The target was a bacterial RimI-like enzyme (ribosomal protein S18 acetylase).

Target sequence: MEIVVNNPSPGDIGWLISIHGKLYAEQFNFDSNFEIAIAKKVLTFLEAPHTFNRLWIASTDNKRVGSIAVSLQHDQTAFVNFLLVKTQYRGYEIARKLLDKVISHSKDNDLETLRLETYSCLESARKLYSKYGFEIYKKNEAVQKYGRTFQQEFRKKTL

Starting nanobody, numbered sequentially along the chain: DVQLVESGGGVVQPGGSLRLSCVASGYTGSFRLMGWYRQAPGKEREKVAHIWLGGIAFYADSAKGRFTISRDESKNTVYLQMNSLRPEDTAAYYCRAIALEGNEKYWGQGTLVTVSS

Computed backbone of the complex, before any changes:
């Protein structure tokens, strides 16, 4: 399977928001407030440009299959956001390719720390982050959002 | 061919000041990131400071409050003002630049800074 990872094209922002809302509702029973939250985060990301910041879309056979973004934080750490792979395309190492792209980009810009946020219900993502050396440095337990209760984890990796 | 050429190193007494300069030649584009690293004898190279296109700067803990990084984007030049120098600042100082377009990365050949009485 040939996977292409590119900068966004027209329509990709809408797709990113839509697929997060749909996938999280289907897989984790999140309500529509999650999609609203993602839309707000995407707008914030786009409206605070920096020459470091990147959003990438993964495609195969002209179909969008995944996403990832990275942004520079005030402490010069890189924050990973919007990592998603469509369910039917899991098992093809797409999430690894996307995360490797962020890691390479961060190293290519002489950054030393990556950070991210994840939820306890995202078991596959948590396994991937652990494999990549992302360690928990902060937890919020029993978070009640999006019609669900879960643990919110903040993780970091030294490059 | 792109070359980064450092200048301004030398010998100073503790408490003294030096200003390092690094000029890029053979390059007509912009750099996304420019910065300074140093390597003391027997130690690994370490970041001192970097500055992004647009002027946002970062300093290692050892440099905060004493060193100031700046750049002249029109001349592809980066500066490091080093004040209140200490013997532990003795090192070879290397210029670093990362091209705005693409991922080309460059090192200078280094300039020696010696802080001793």
């Amino acid at each position: 399977m040939e996977i292409v990872v590119n900068n966004p094209s027209p329509g990709d922002i809408g797709w990113l928001i839509s697929i997060h809302g749909k996938l999280y509702a289907e897989q984790f029973n999140f309500d529509s407030n999650f999609e609203i939250a993602i839309a707000k985060k995407v707008l914030t990301f786009l409206e605070a440009p920096h020459t470091f910041n990147r959003l990438w879309i993964a495609s195969t056979d002209n179909k969008r299959v995944g996403s990832i973004a990275v942004s520079l934080q005030h402490d010069q750490t890189a924050f990973v956001n919007f990592l998603l792979v469509k369910t039917q395309y899991r098992g093809y190492e797409i999430a690894r390719k996307l995360l490797d792209k962020v890691i390479s980009h961060s190293k290519d810009n002489d950054l030393e720390t990556l950070r991210l946020e994840t939820y306890s219900c995202l078991e596959s993502a948590r396994k991937l982050y652990s494999k990549y050396g992302f360690e928990i440095y902060k937890k919020n337990e029993a978070v009640q959002k999006y019609g669900r209760t879960f643990q919110q984890e903040f993780r970091k990796k030294t490059l | 061919d792109v070359q980064l050429v450092e200048s301004g190193g030398g010998v100073v007494q503790p408490g003294g000041s030096l200003r390092l300069s690094c000029v890029a030649s053979g390059y007509t584009g912009s750099f996304r990131l420019m910065g300074w690293y140093r390597q003391a004898p027997g130690k690994e190279r370490e970041k001192v400071a970097h500055i992004w296109l647009g002027g946002i700067a970062f300093y290692a803990d050892s440099a905060k409050g004493r060193f100031t990084i700046s750049r002249d984007e029109s001349k592809n030049t980066v500066y490091l003002q080093m004040n209140s120098l200490r013997p532990e600042d003795t090192a070879a100082y290397y210029c670093r630049a990362i091209a705005l377009e693409g991922n080309e990365k460059y090192w200078g050949q280094g300039t020696l800074v010696t802080v001793s009485s």

All structures and effects on binding were computed, not measured.

The first design changed the nanobody's CDR2 with F58→T and was predicted to bind worse. Like the phenylalanine, threonine rested against target Q76, and it added a backbone hydrogen bond there. However, binder H50 lost its hydrogen bond to Q76, and binder R32 no longer lay against target T51, which may have outweighed the gains. The starting nanobody remained the template, the best design so far and the basis for the next change.

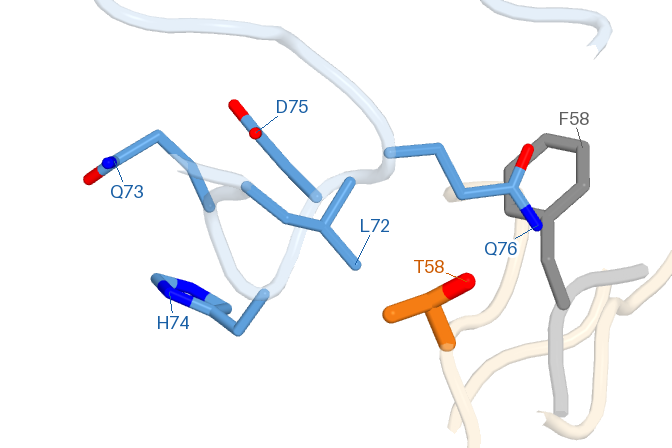
F58→T near target L72, H74, D75 and Q76, with the old side chain in gray, the new one in orange and target residues in blue. Only one of the repeated predictions is pictured each time, with dashes for its possible hydrogen bonds; a bond that most other predictions lack is treated as absent in the text.

With F58→E, the modelled interaction got much weaker. The ring that had met target Q76 gave way to a negative charge, and the nanobody could no longer be placed reliably on the target. Repulsion from nearby target D75 was one possible cause.

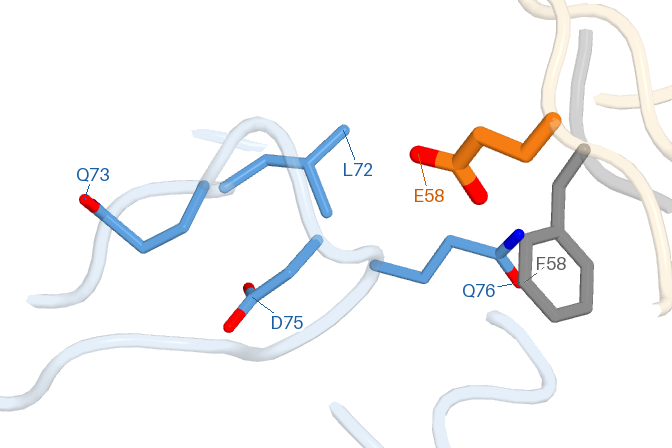
F58→E beside target L72, Q73, D75 and Q76.

In CDR3, A99→I left predicted binding about the same. Neither side chain kept up a contact with the target, so the extra bulk apparently had little to act on. The template kept its alanine.

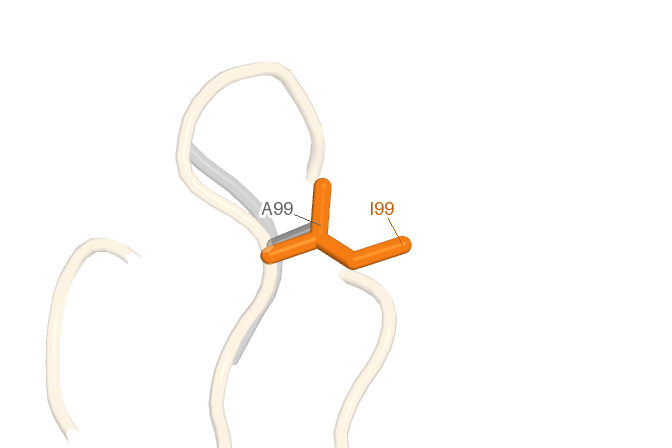
A99→I, with no target residue close enough to be drawn.

Next door, L100→V made no real difference to the modelled interaction. The shorter valine gave up leucine's contact with target T51, while binder H50 settled against target Q76 and binder I98 against target D110. Either these compensated or the T51 contact was worth little. The change was not kept.

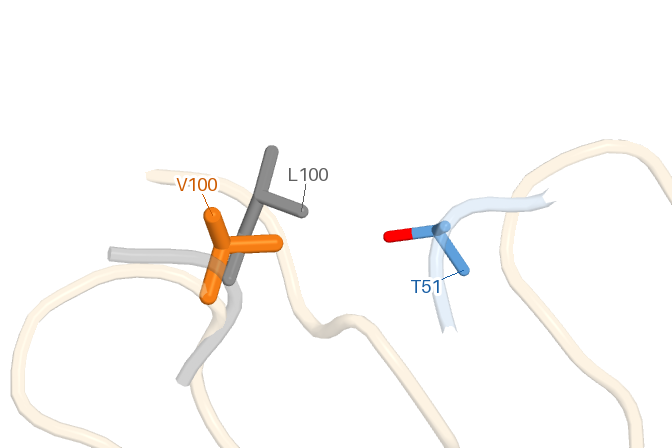
L100→V next to target T51.

R96→T, also in CDR3, was predicted to weaken binding. Arginine had formed a salt bridge with target D110, whereas the short, neutral threonine had no stable partner on the target. Binder K105 switched its own salt bridge from target D108 to D110, so filling one gap seemed to open another.

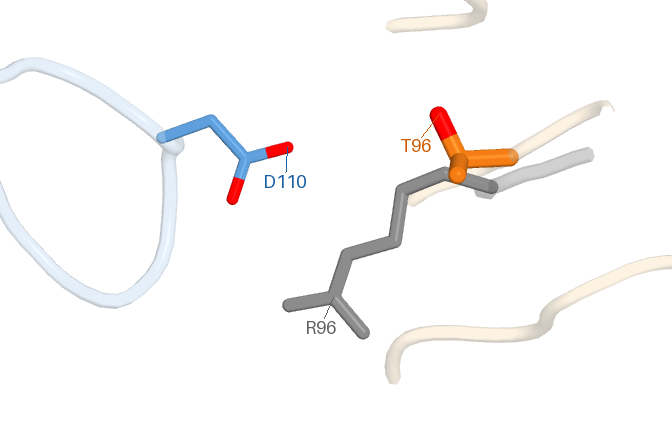
R96→T with target D110.

The design carrying F58→V was predicted to bind about as well as the template, which stayed unchanged. Valine still leaned on target Q76. Binder H50 lost its hydrogen bond to Q76, but new contacts appeared, including binder W52 with target L111 and binder N103 with target H105. Valine is shaped like threonine, with a methyl in place of the hydroxyl, which suggested that nonpolar surface mattered more here than a ring.

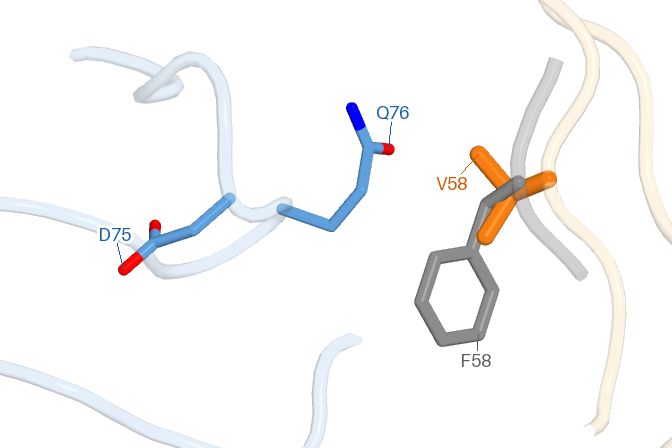
F58→V alongside target D75 and Q76.

W52→K, in CDR2, made the modelled interaction far weaker. The tryptophan had nestled among target H50, F52, L72 and N109 while hydrogen-bonding to Q76. With lysine, no dependable binding arrangement emerged, probably because a thin, charged chain could not stand in for that broad ring system.

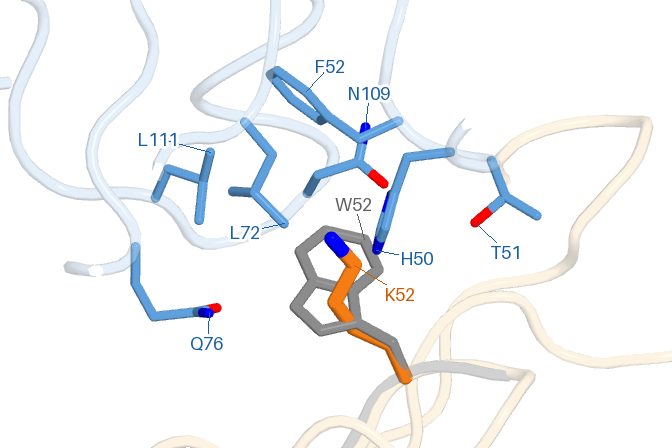
W52→K laid onto the template's pose, among target H50, F52, L72, Q76, N109 and L111.

Back in CDR3, the I98→H design was predicted to bind worse. Histidine kept isoleucine's contact with target N109, reached D110, and hydrogen-bonded to both D110 and the backbone of D108. Those added contacts did not explain the result, though stripping water from a polar ring may have cost more than they returned.

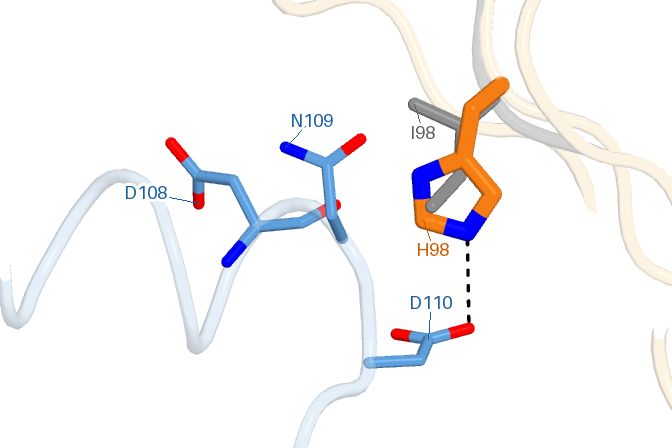
I98→H beside target D108, N109 and D110.

F58→K was predicted to weaken binding sharply. Where phenylalanine had sat against target Q76, lysine left no trustworthy model of the complex. Since both charges had now fared badly, the loss of nonpolar character looked a better explanation than simple repulsion.

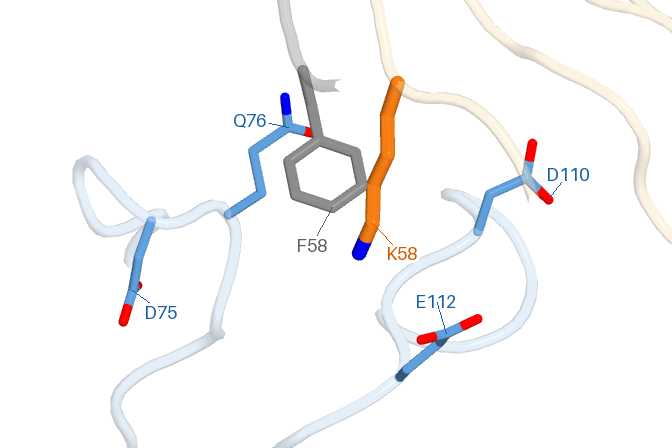
F58→K near target D75, Q76, D110 and E112.

With I56→E in CDR2, the modelled interaction got stronger. Isoleucine had only grazed target H50 and Q76, but glutamate hydrogen-bonded to both. Histidine and glutamine side chains can donate hydrogen bonds to a carboxylate, which likely made it the better partner. Binder H50 also gained packing against target Q76, as did binder I98 against target D110. This design became the template.

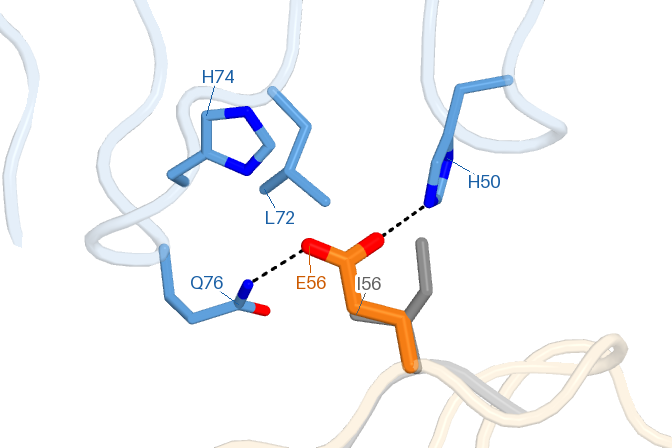
I56→E with target H50, L72, H74 and Q76.

On the new template, R96→N was predicted to weaken binding. Asparagine managed a hydrogen bond to target D110 in place of the salt bridge, and binder K105 again moved its salt bridge from target D108 to D110. Together with the threonine result, this implied that the site needed arginine's charge, its reach, or both.

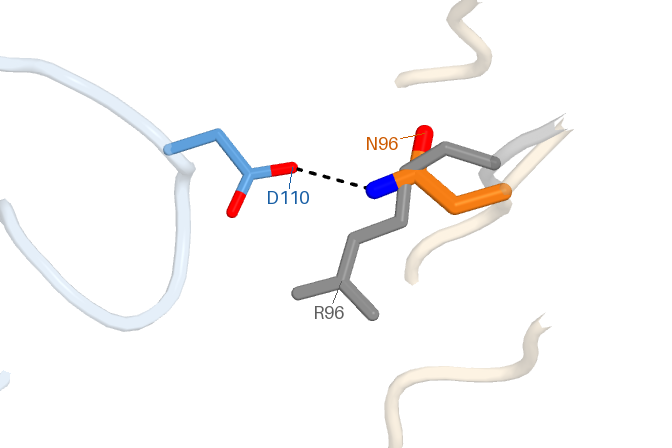
R96→N next to target D110.

Predicted binding held steady after F58→Y. Tyrosine lay against target Q76 as phenylalanine had, and the other contacts were undisturbed. A hydroxyl seemed acceptable when it came with a large nonpolar ring, but the template retained F58.

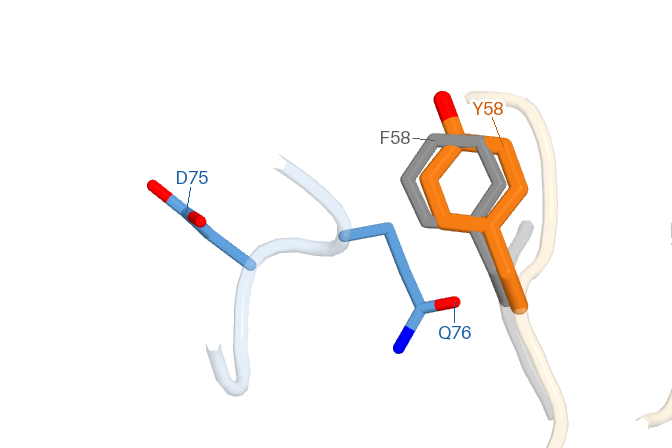
F58→Y beside target D75 and Q76.

The W52→L design was predicted to bind far worse, and its position on the target was uncertain. Leucine is hydrophobic, but it cannot make tryptophan's side-chain hydrogen bond to target Q76 and was probably too small to span target H50, F52, L72 and N109.

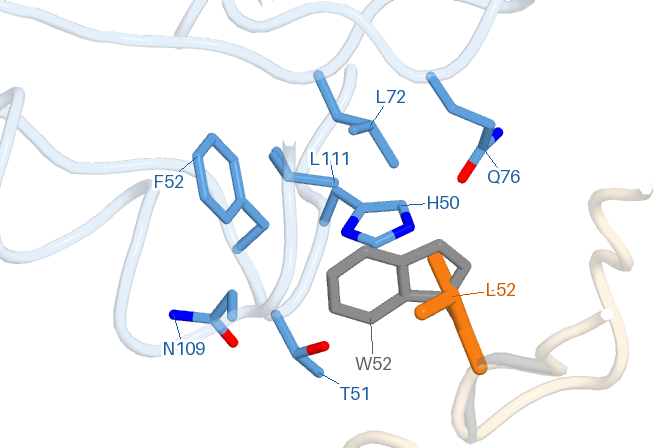
W52→L overlaid on the template's pose, with target H50, F52, L72, Q76, N109 and L111.

W52→M also weakened the modelled interaction greatly, again leaving no reliable complex to inspect. Methionine's flexibility apparently could not make up for the flat surface that tryptophan had offered around target F52 and L72.

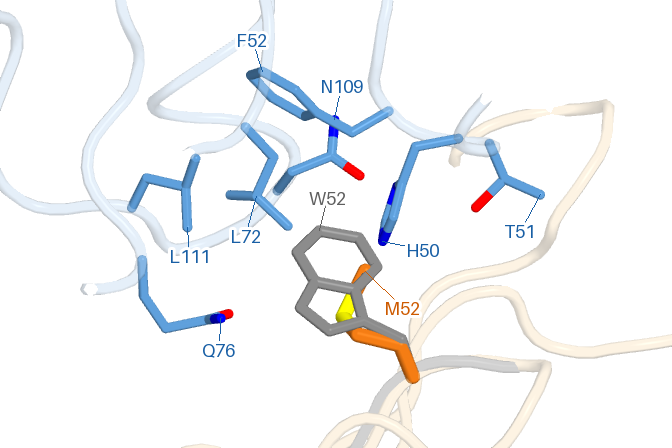
W52→M placed in the template's pose, near target H50, F52, L72, Q76, N109 and L111.

After F58→Q, the nanobody was predicted to bind worse. Glutamine still touched target Q76, although binder I98 lost its contact with target D110. As with threonine, a neutral polar side chain appeared to be a poor substitute, if less disruptive than a charged one.

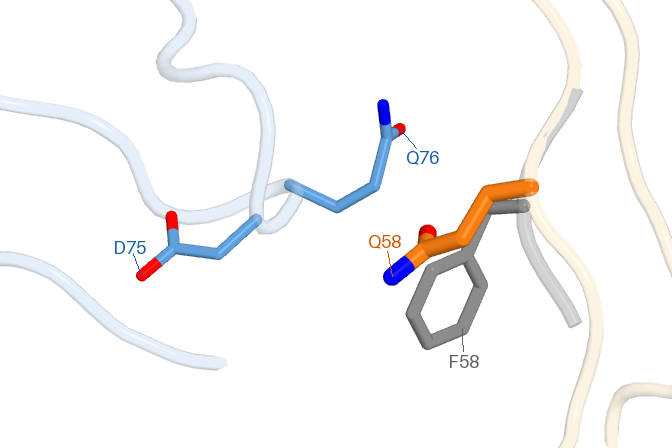
F58→Q with target D75 and Q76.

I98→V was predicted to strengthen binding. Isoleucine had rested on target N109 and D110, while valine, one carbon smaller, sat against D108 and N109. Binder H50 lost its packing against target Q76, but binder L33 met target N109, binder W52 reached target L111, and binder N103 hydrogen-bonded to target H105. The smaller side chain may have let the surrounding surfaces fit more closely. This design, carrying both E56 and V98, became the template.

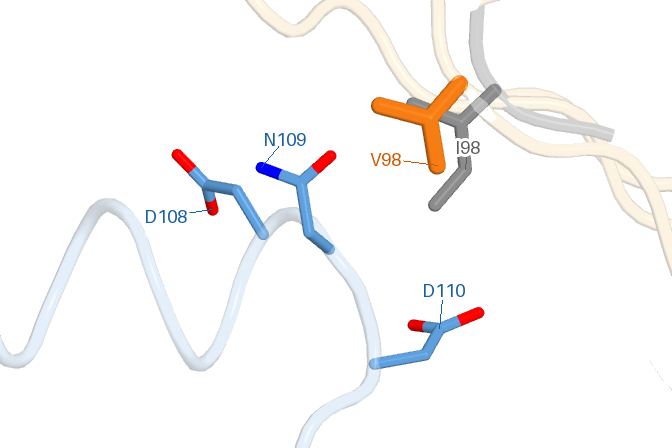
I98→V alongside target D108, N109 and D110.

With V98→H, the modelled interaction became much weaker. Histidine again hydrogen-bonded to target D110 and the D108 backbone. Meanwhile, binder W52 lost touch with target L111, and the hydrogen bonds from binder N103 to target H105 and from binder R32 to the target T51 backbone disappeared. The local gains seemed to come at the expense of the wider fit.

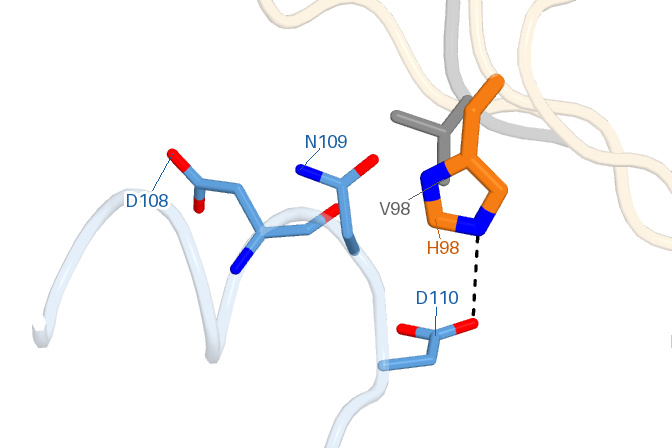
V98→H near target D108, N109 and D110.

The V98→R design was predicted to bind far worse. Despite the acidic neighbors, arginine formed no salt bridge. It lay against target D108 and hydrogen-bonded to its backbone, but gave up valine's contact with N109. Binder R32, W52 and N103 lost the same contacts as with histidine, again suggesting a poor home for a large polar side chain.

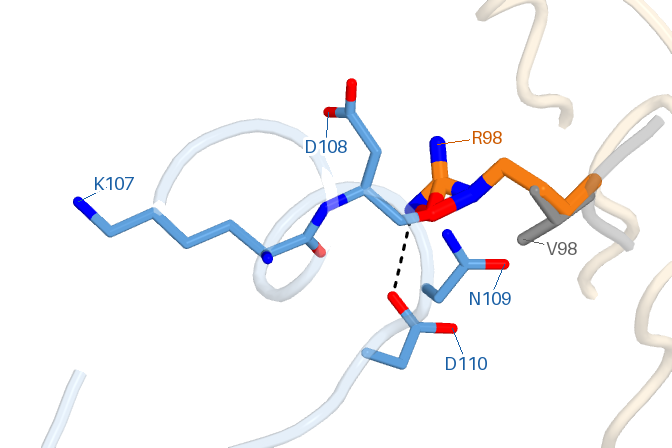
V98→R beside target K107, D108, N109 and D110.

The best design overall combined I56→E and I98→V. Its interface was modelled with confidence, and it was predicted to bind far better than the starting nanobody.

Final sequence: DVQLVESGGGVVQPGGSLRLSCVASGYTGSFRLMGWYRQAPGKEREKVAHIWLGGEAFYADSAKGRFTISRDESKNTVYLQMNSLRPEDTAAYYCRAVALEGNEKYWGQGTLVTVSS

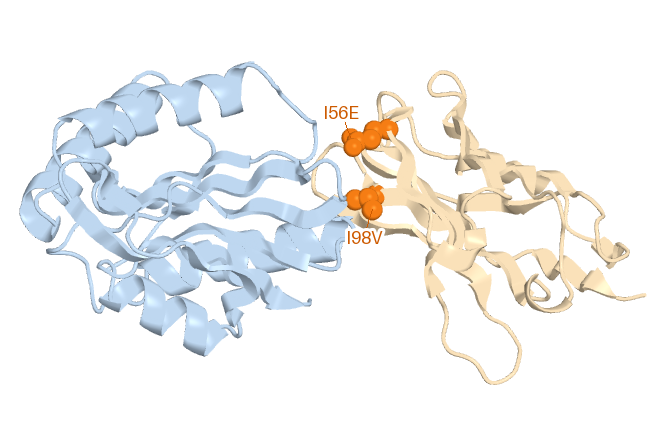
The final complex, with the target in pale blue, the binder in pale orange and the changed side chains, E56 and V98, as orange spheres.

Taken together, the predictions favored a binder anchored by tryptophan at position 52, covering target H50, F52, L72, N109 and L111 and hydrogen-bonding to Q76. Nearby, they preferred a hydrogen-bond acceptor, glutamate, at binder position 56, facing target H50 and Q76, and a hydrophobic or aromatic side chain (F, V or Y) at binder position 58. Along the target's D108–D110 stretch, they favored binder R96 paired with D110, leaving binder K105 to pair with D108, and a compact nonpolar valine at binder position 98.

Binder positions 99 and 100 each tolerated the one hydrophobic swap tried. What the predictions argued against was replacing W52, trading R96 for a short neutral residue, putting a charged or non-aromatic polar side chain at 58, or placing a bulky polar one at 98, even when it brought new hydrogen bonds.